# Antibody swaps against the pEK499-p136 HEPN domain

The target is the pEK499-p136 HEPN domain-containing protein from Clostridia.

Target sequence: MATGKKDRGVQIPLQAWLTTQIVMDIDTILKTNPNITLKEYIDTQKEKTNVWNENPDFPIYNSGYFLMMAYAFLVVPKESIEKNSLEVFSDEIEKILEKMTIRTNVIQNGLNNCENIIRHLRNAISHVNIDIIEDDKLLFIDKNGKKTTFDGDMRINDFKAFLVEFYKTYHKKYCDNFIVDSN

Starting antibody Fv, numbered sequentially along each chain: VH: EVQLVESGGGLVQPGGSLRLSCVASGLYEPFIRESWVRQAPGKGLEWVSAIRLLSDKIYYSDSVKGRFTISRDSSMNTLYLQMDSLRVEDTAVYFCARAKRFKDDDNEVKSWHIVYWGQGTLVTVSS VL: QSVVTQPPSVSAAPGQKVTISCSGGSFGDPDVYVSWYQQLPGTAPKLLIYDNSNRLSGIPDRFSGSKSGTSATLDITGLQTGDEADYYCGTYDDSRHKDVFGGGTKLTVL

A model of the two together, with the target as the first chain:
Amino acid sequence: MATGKKDRGVQIPLQAWLTTQIVMDIDTILKTNPNITLKEYIDTQKEKTNVWNENPDFPIYNSGYFLMMAYAFLVVPKESIEKNSLEVFSDEIEKILEKMTIRTNVIQNGLNNCENIIRHLRNAISHVNIDIIEDDKLLFIDKNGKKTTFDGDMRINDFKAFLVEFYKTYHKKYCDNFIVDSN
Amino acid sequence: EVQLVESGGGLVQPGGSLRLSCVASGLYEPFIRESWVRQAPGKGLEWVSAIRLLSDKIYYSDSVKGRFTISRDSSMNTLYLQMDSLRVEDTAVYFCARAKRFKDDDNEVKSWHIVYWGQGTLVTVSS
Amino acid sequence: QSVVTQPPSVSAAPGQKVTISCSGGSFGDPDVYVSWYQQLPGTAPKLLIYDNSNRLSGIPDRFSGSKSGTSATLDITGLQTGDEADYYCGTYDDSRHKDVFGGGTKLTVL
């Protein structure tokens, strides 16, 4: 029974909801009790669900949340990223991608292969063809029909660093001239 | 094991052209930087041009910029150097080179080091 | 900063130790790493040392490297006549995206 199969399509929203419960009342509490300690606030929000009663150390910044953020960073802006296939992906992004173990051939003539790897990651995330392996790595699988076109993994912490660095690069390129829309 | 075999050197007059090739054998490796490095007779090593396979970014030394073109055919695992408007000072043995970055104990990568070298091909530019 | 210098030659007797020096203004930066290459007569260069002090797999432990301040060194102990070669230090200039080599040091084993 080696861990029973976890359905990431079910687990991602469940775990992301736990993070949401921590965050959702912050604007209100800042108005109504601005001197509340962080501990008092967090303890109050955790009481709203049994997960923290049974596992007090379950992380607020959990796998469901960072995979939801991966969707927001990589999948939602897909068309913009593809149109602006950038000669200028940072050396920092390339260094993080070098930390992956990739078992499929990702080098193609006439392509920016950093972009090609990122496209495969985006496809794996959007189709939920991802898994946690060896307790500390994310596995990404991309397919075209029945044929596997990408098979690779990286440490979860390296993927988190990738998301931060990708957003900083993307933000500098596409967001520096925009005001966050309050809608 | 990676092996690099250059070809295409020879004698050419000033203003002429040559195309160098470098065929690599060995395992697939996307996280590399391929380079041409030259050595004039009795002189030291001089970097000429490089391409990063992952990002397809290309760089040239100032001495060859605008005259040489580096390119790669990944299906044939072959690196090229198209050399145009050749000058006498381009006379050298041209080495194909492959660099990589090594991971430390914390899985961090550091700097590029040329790990694999071909045996070189001689280009002579003279009247 | 792009300039890397080496003595043109060094010599020592078989069995002795020799130190080959390499200096560069950028070497003081801890994020700059030095490599060492051996070029036997009539052959291609061969990587000995990477990231200042790490021996490539298969290189005998009588070769060692270090970097301190603006200087890097290659030490060769137990000199053999087969060590007679040109030795190059090098670094990757990340800001200019190029390899930079020293002028080379000819080692003669007398």
């Amino acid at each position: 029974m080696a861990t029973g199969k976890k359905d990431r399509g079910v687990q991602i929203p469940l775990q992301a909801w736990l993070t949401t419960q921590i965050v959702m009342d912050i604007d209100t509490i800042l108005k109504t009790n601005p001197n509340i300690t962080l501990k008092e606030y967090i303890d109050t929000q955790k009481e709203k669900t049994n997960v923290w009663n049974e596992n007090p150390d379950f992380p607020i910044y959990n796998s469901g949340y960072f995979l939801m953020m991966a969707y927001a960073f990589l999948v939602v802006p897909k068309e913009s990223i593809e149109k602006n296939s950038l000669e200028v992906f940072s050396d920092e992004i390339e260094k993080i991608l070098e930390k992956m173990t990739i078992r499929t051939n990702v080098i193609q003539n006439g392509l920016n292969n950093c972009e090609n790897i990122i496209r495969h990651l985006r496809n794996a995330i959007s189709h939920v063809n991802i898994d946690i392996i060896e307790d500390d790595k994310l596995l990404f699988i991309d397919k075209n029909g029945k044929k596997t076109t990408f098979d690779g993994d990286m440490r979860i912490n390296d993927f988190k660093a990738f998301l931060v660095e990708f957003y900083k690069t993307y933000h500098k390129k596409y967001c520096d001239n925009f005001i966050v829309d309050s809608n | 094991e990676v092996q690099l075999v250059e070809s295409g050197g020879g004698l050419v007059q000033p203003g002429g052209s040559l195309r160098l090739s470098c065929v690599a054998s060995g395992l697939y490796e996307p996280f590399i930087r391929e380079s041409w490095v030259r050595q004039a007779p009795g002189k030291g090593l001089e970097w000429v041009s490089a391409i990063r396979l992952l990002s397809d970014k290309i760089y040239y030394s100032d001495s060859v910029k605008g005259r040489f073109t580096i390119s790669r055919d990944s299906s044939m695992n072959t690196l090229y150097l198209q050399m145009d408007s050749l000058r006498v000072e381009d006379t050298a043995v041209y080495f194909c080179a492959r660099a990589k970055r090594f991971k430390d104990d914390d899985n961090e990568v550091k700097s590029w080091h040329i790990v694999y070298w071909g045996q070189g091909t001689l280009v002579t530019v003279s009247s | 900063q792009s300039v890397v210098t080496q003595p043109p030659s060094v010599s020592a007797a078989p069995g002795q130790k020799v130190t080959i020096s390499c200096s560069g203004g950028s070497f003081g930066d801890p994020d700059v790493y030095v490599s060492w290459y051996q070029q036997l007569p009539g052959t291609a260069p061969k990587l000995l040392i990477y990231d200042n002090s790490n021996r490539l797999s298969g290189i005998p432990d009588r070769f060692s490297g270090s970097k301190s301040g603006t200087s890097a060194t290659l030490d060769i102990t137990g000199l053999q006549t087969g060590d007679e070669a040109d030795y190059y230090c090098g670094t990757y200039d990340d800001s200019r995206h190029k390899d930079v080599f020293g002028g080379g040091t000819k080692l003669t084993v007398l």

All structures and effects on binding here are a model's predictions, not measurements.

## Trial 1: heavy Leu54Met + Ser55Val + Asn107Asp + Lys110Leu

These swaps rank far worse than the starting design, and the model cannot place the antibody reliably. Originally, heavy Leu54 in CDR-H2 nestles against target Glu94, Asn113, Cys114 and Ile117, while heavy Ser55 and Asn107 hydrogen-bond to target Glu94 and Asp158, respectively. Valine cannot make that side-chain bond, and aspartate may repel Asp158. Heavy Lys110 has no lasting contact to lose.

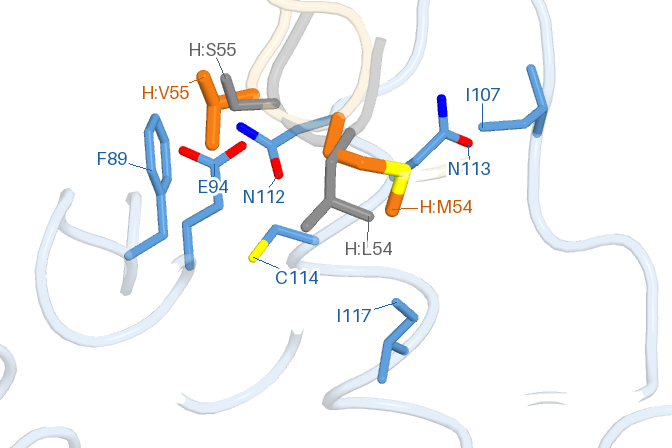
Heavy Leu54Met + Ser55Val near target Glu94 and Cys114, with old side chains gray, new ones orange and target residues blue. Each close-up shows one of several predicted models, with close polar atoms joined by dashes; the text counts only contacts that most of the models share.

## Trial 2: heavy Phe31Trp + Arg52Trp + Arg101Leu

Binding is predicted to weaken greatly, with no dependable pose. Heavy Arg52 normally forms salt bridges with target Asp91 and Glu94, and heavy Arg101 with Glu98, so removing both charges probably suits this acidic helix poorly. Tryptophan may also crowd the site of heavy Phe31, against target Leu97, Glu98 and Ile102.

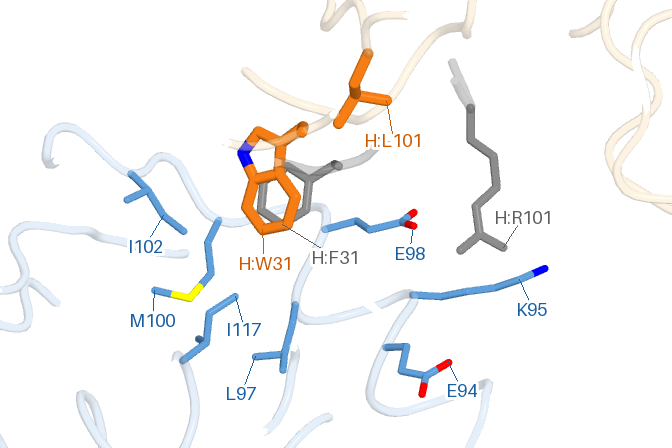
Heavy Phe31Trp + Arg101Leu near target Leu97 and Glu98.

## Trial 3: heavy Tyr28Gly + Ser55Leu + Arg101His

By the model, this variant is much less likely to bind, and its position is unresolved. Glycine removes the CDR-H1 ring that lies on target Asn105 and Ile107. Leucine cannot replace the serine's bond to target Glu94, and a shorter, mostly neutral histidine is probably a poor partner for Glu98.

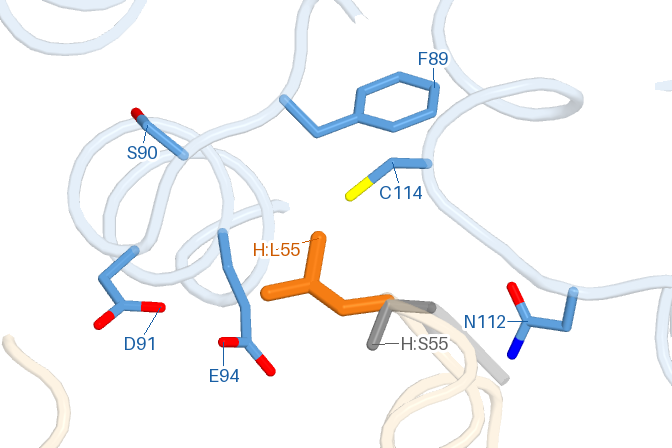
Heavy Ser55Leu near target Glu94 and Asn112.

## Trial 4: heavy Ser55Lys + Lys57Trp + Asn107Val

The trio is predicted to be very harmful and yields no trustworthy complex. Lysine could complement target Glu94, but may be too long for the serine's place. Heavy Lys57, which only grazes target Phe89 and Asp91, loses its charge, and valine forfeits the side-chain bond to target Asp158.

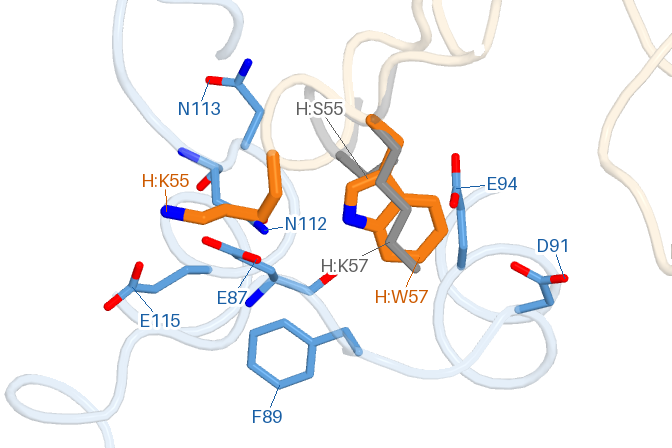
Heavy Ser55Lys + Lys57Trp overlaid on the earlier pose, near target Asp91 and Glu94.

## Trial 5: heavy Pro30Thr + Arg52Ser + Leu54Arg + Arg101Ile

This combination ranks far lower, leaving the pose uncertain. Both arginines that pair with the acidic helix are gone, and a charge replaces the leucine beside hydrophobic target Ile117. Losing heavy Pro30, which rests on target Val106 and Ile107, may also loosen CDR-H1.

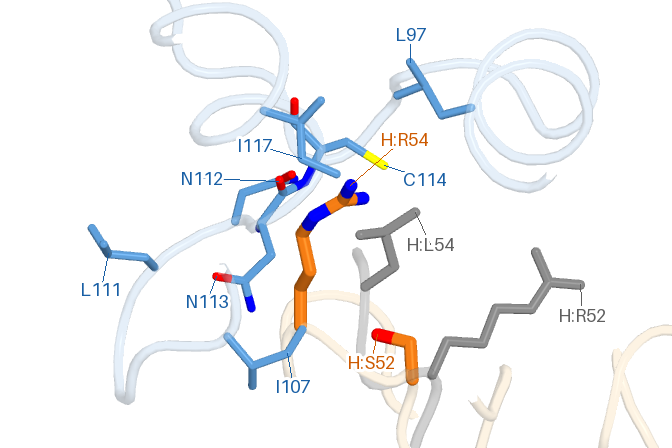
Heavy Leu54Arg + Arg52Ser overlaid on the earlier pose, near target Cys114 and Ile117.

## Trial 6: heavy Phe31Trp + Leu53Phe + Ser55Asp + Glu108Thr

Predicted binding falls sharply, and no convincing arrangement emerges. Aspartate puts an acid where serine bonds to target Glu94, while threonine gives up the salt bridge from heavy Glu108 to target Lys99. The larger side chains at heavy 31 and 53 may fit poorly against target Leu97 and Ile107.

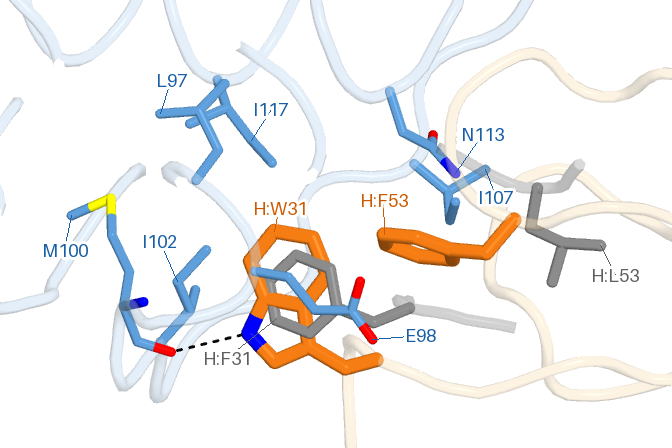
Heavy Phe31Trp + Leu53Phe near target Leu97 and Ile107.

## Trial 7: heavy Arg52Asn + Ser55Glu + Lys57Gly

The model rates this variant far less likely to bind and cannot settle its position. CDR-H2 loses two positive charges and gains a negative one while facing target Asp91 and Glu94, which makes repulsion a plausible cause.

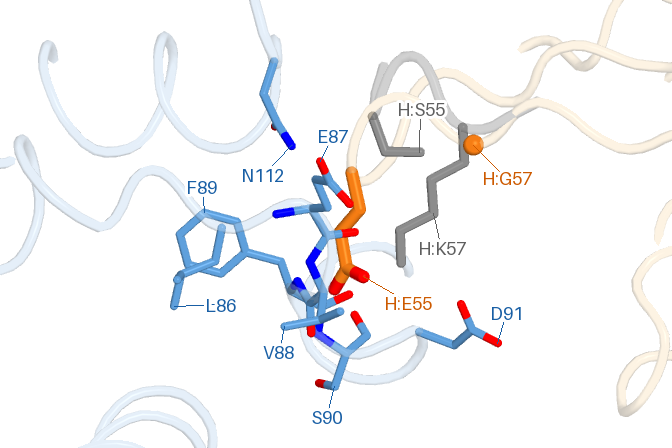
Heavy Ser55Glu + Lys57Gly overlaid on the earlier pose, near target Phe89 and Asp91.

## Trial 8: heavy Pro30Val + Leu53Phe + Lys57Asn

These swaps rank much worse, without a credible pose. Heavy Pro30 and Leu53 both touch target Ile107 in the starting design. Their replacements remain hydrophobic, so shape may matter here, although the charge lost near target Asp91 could also be responsible.

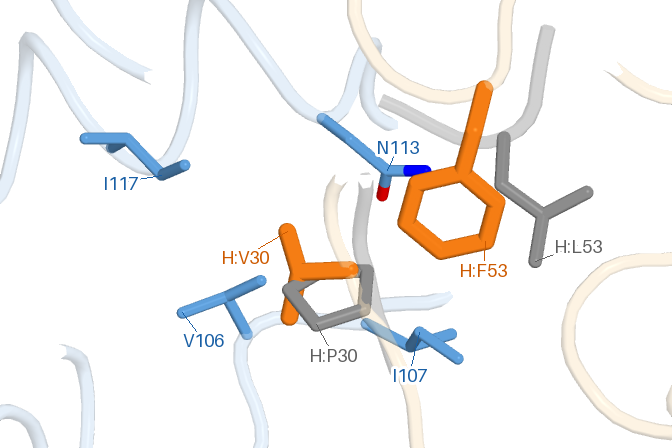
Heavy Leu53Phe + Pro30Val near target Val106 and Ile107.

## Trial 9: heavy Tyr28Pro + Pro30Tyr + Phe31His + Asn107Asp

The set is predicted to be harmful, though less drastically, and its pose is also unreliable. Moving the proline may reshape CDR-H1 where it meets target Asn105, Val106 and Ile107. Histidine offers target Leu97 a more polar ring, and aspartate again risks repelling target Asp158.

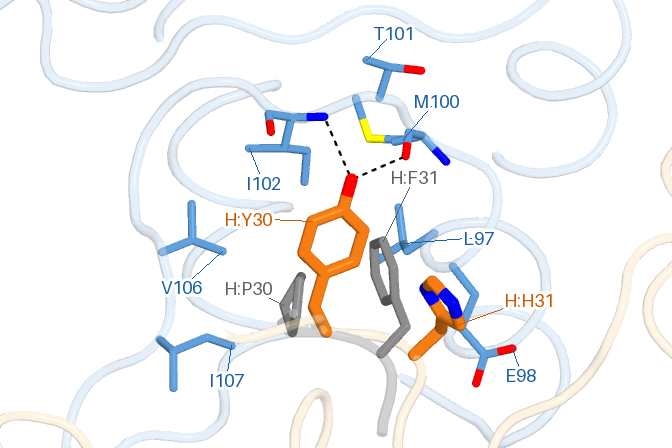
Heavy Pro30Tyr + Phe31His near target Leu97, Ile102 and Val106.

## Trial 10: heavy Ser55Asn + Asn107Arg + Val109Ile

Together these swaps are predicted to strengthen binding, and all three carry forward as the best design so far. In CDR-H3, heavy Arg107 trades the bond to target Asp158 for a salt bridge and backbone hydrogen bond with Asp153, plus a hydrogen bond to Thr101. It also lies along target Lys137 and Arg155, despite their like charges. Heavy Ile109 rests on target Glu98, which valine only brushes, and heavy Asn55 keeps the bond to Glu94.

Elsewhere, heavy Asp106 gains a salt bridge to target Arg155 and heavy Lys103 bonds to the target Met100 backbone, while heavy Arg52 loses both its bridges. A broader CDR-H3 grip may explain the gain, but no swap is tested alone.

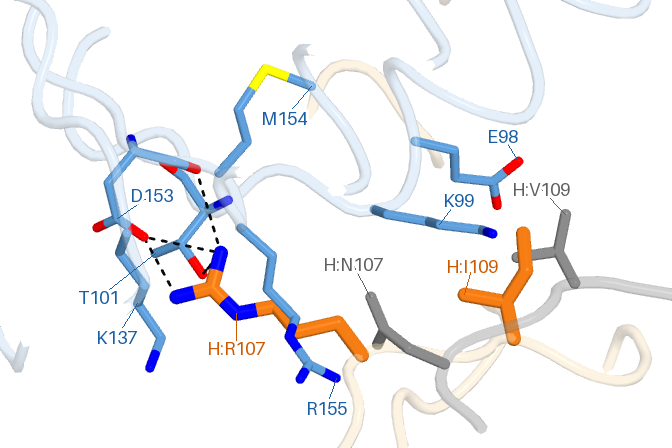
Heavy Asn107Arg + Val109Ile near target Glu98, Asp153 and Arg155.

## Trial 11: heavy Tyr28Val + Pro30Tyr + Asn55Ser + Arg107Asp

This variant ranks far below the best design so far. Heavy Asp107 pairs with target Arg155, but the links to Asp153 and Thr101 vanish, as do the bonds from heavy Asp106 and the one from Lys103 to target Met100. Heavy Val28 loses touch with the target, Tyr30 spreads over the target loop around Asn105, and Ser55 still bonds to target Glu94. The new contacts apparently fail to offset the losses.

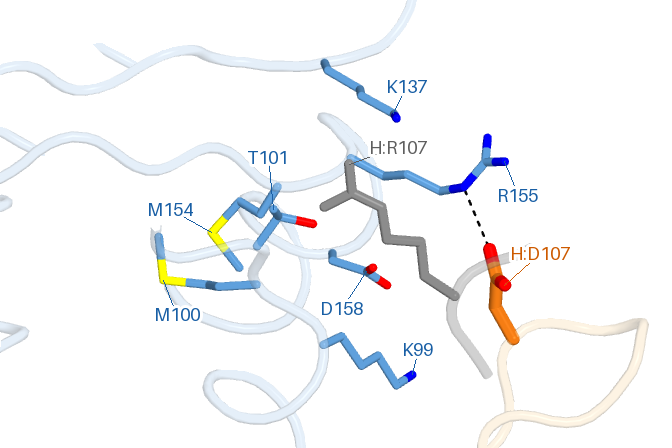
Heavy Arg107Asp near target Thr101, Lys137 and Arg155.

## Trial 12: heavy Ile32Tyr + Leu54Phe + Asp56Tyr

These swaps are predicted to be about neutral and are not kept. Heavy Phe54 retains the leucine's backbone bonds to target Asn113 and Cys114 and reaches Leu97. Heavy Tyr56 adds a contact with target Asn112, while position 32 stays off the interface. Heavy Asn55 loses its hold on target Glu94, so gains and losses may cancel.

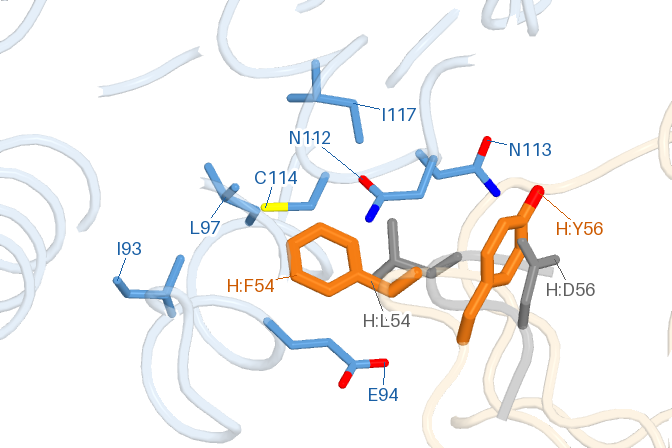
Heavy Leu54Phe + Asp56Tyr near target Leu97, Asn112 and Cys114.

## Trial 13: heavy Phe31Leu + Asn55Ala + Lys57Arg

The model predicts much weaker binding and finds no reliable pose. Leucine may underfill the space heavy Phe31 occupies among target Leu97, Ile102 and Ile117, and alanine cannot bond to Glu94 through its side chain. Heavy Lys57 forms a salt bridge with target Asp91 in the best design so far; arginine keeps the charge but changes its geometry.

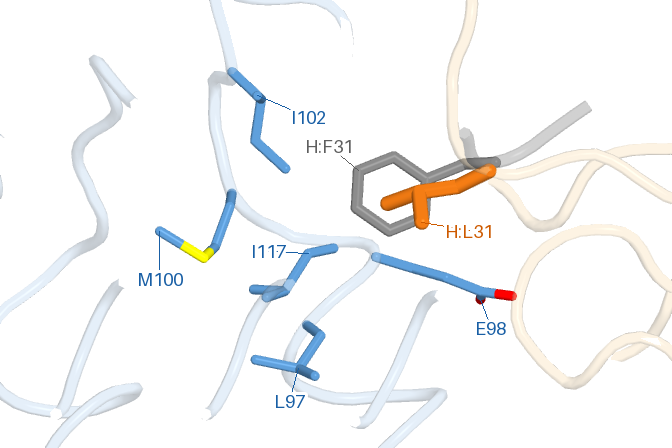
Heavy Phe31Leu near target Leu97, Ile102 and Ile117.

## Trial 14: heavy Asn55Asp + Arg101His + Trp112Leu

The ranking drops steeply, and the antibody's placement is unclear. Aspartate turns a hydrogen-bond donor to target Glu94 into a like charge, and histidine probably gives up the salt bridge to Glu98. Heavy Trp112 only skims target Glu98, but might support CDR-H3.

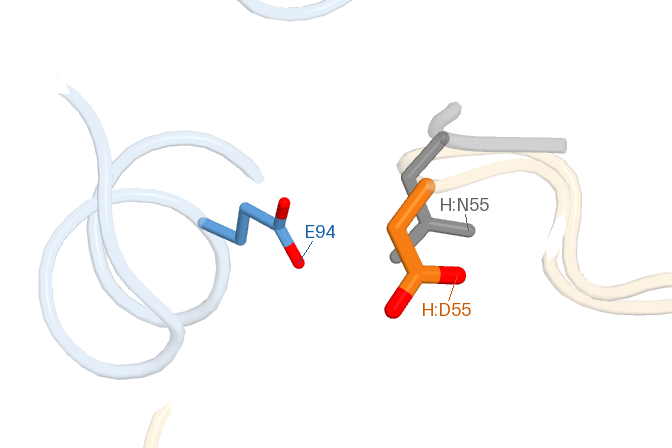
Heavy Asn55Asp overlaid on the earlier pose, near target Glu94.

## Trial 15: heavy Asp56Glu + Lys103Val + Arg107His

By the model, this variant is less likely to bind. Heavy His107 contacts target Lys99, Arg155 and Asp158 but lacks the arginine's bridge to Asp153. Heavy Val103 drops the bond to target Met100, and Glu56 gains only glancing contacts. The salt bridges from heavy Lys57 and Asp106 also disappear, suggesting a looser polar network.

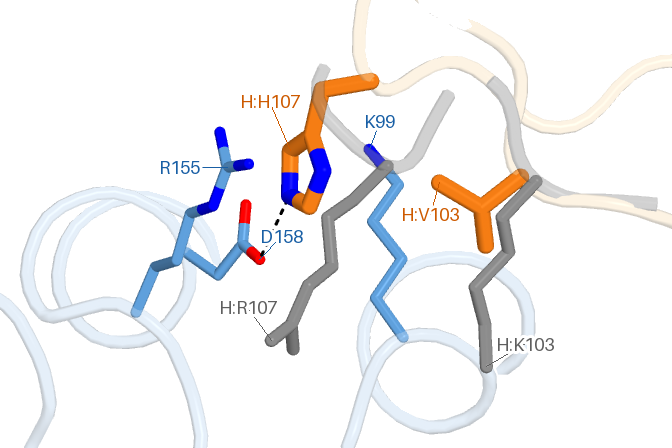
Heavy Arg107His + Lys103Val near target Lys99, Arg155 and Asp158, with the old binder overlaid on the new pose.

## Trial 16: heavy Ile32Tyr + Leu54Phe + Asn55Ser + light Lys98Arg

This combination is predicted to be helpful, and all four swaps are kept. Heavy Phe54 extends the leucine's packing to target Leu97 and Ile117 while preserving the backbone bonds. Heavy Ser55 only grazes target Glu94, but heavy Arg52 regains its bridges to Asp91 and Glu94, and heavy Asp106 loses its bridge to Arg155. Neither heavy Tyr32 nor light Arg98 makes a lasting target contact.

Trial 12 also contains Tyr32 and Phe54 without a gain, so their value may depend on context, perhaps on a smaller neighbor at heavy 55.

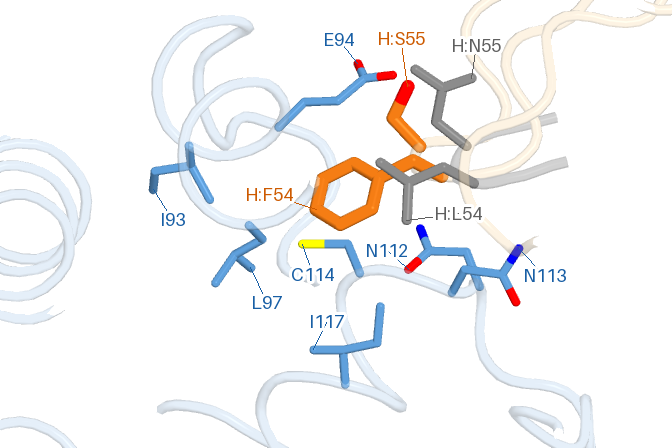
Heavy Leu54Phe + Asn55Ser near target Glu94, Leu97 and Ile117.

## The resulting design

Trial 16 gives the best design overall, ranking far above the start, with a moderately confident predicted interface. It carries heavy Ile32Tyr + Leu54Phe + Asn107Arg + Val109Ile and light Lys98Arg, with heavy 55 back to serine.

Final sequence: VH: EVQLVESGGGLVQPGGSLRLSCVASGLYEPFYRESWVRQAPGKGLEWVSAIRLFSDKIYYSDSVKGRFTISRDSSMNTLYLQMDSLRVEDTAVYFCARAKRFKDDDREIKSWHIVYWGQGTLVTVSS VL: QSVVTQPPSVSAAPGQKVTISCSGGSFGDPDVYVSWYQQLPGTAPKLLIYDNSNRLSGIPDRFSGSKSGTSATLDITGLQTGDEADYYCGTYDDSRHRDVFGGGTKLTVL

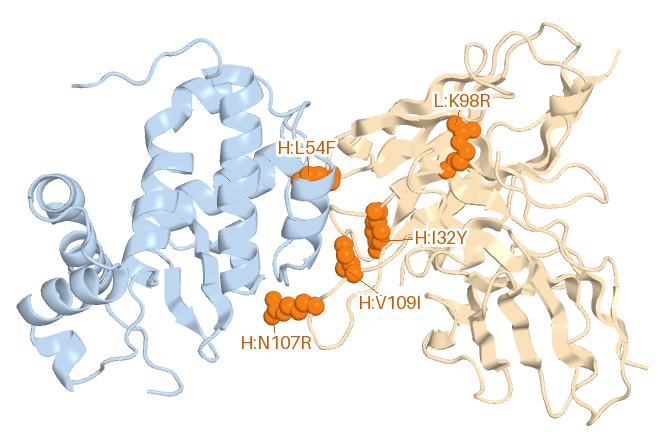
The final complex, target pale blue and antibody pale orange, with side chains that differ from the start as orange spheres.

## What this target wants from a binder

The heavy chain carries the modelled interface. Every trial combines swaps, so preferences at single positions are inferences.

The predictions favor positive charges at heavy 52, 57 and 101, facing target Asp91, Glu94 and Glu98. Against target Leu97 and Ile117, they favor phenylalanine at heavy 31 and phenylalanine or leucine at 54, with backbone bonds from 54 to target Asn113 and Cys114. Heavy Tyr28, Pro30 and Leu53 are best retained, and all bond to target Asn113 in the final model. Heavy 55 suits a small, neutral polar residue, serine or asparagine.

In CDR-H3, the model prefers heavy Arg107 reaching target Asp153, Lys103 bonding to the target Met100 backbone, Glu108 pairing with target Lys99 and Arg155, and Ile109 lying along the helix at target Glu98.

The predictions argue against removing the arginines facing the acidic helix, putting charged or hydrophobic residues at heavy 55, placing an acid at heavy 107, or replacing heavy Pro30 or Phe31.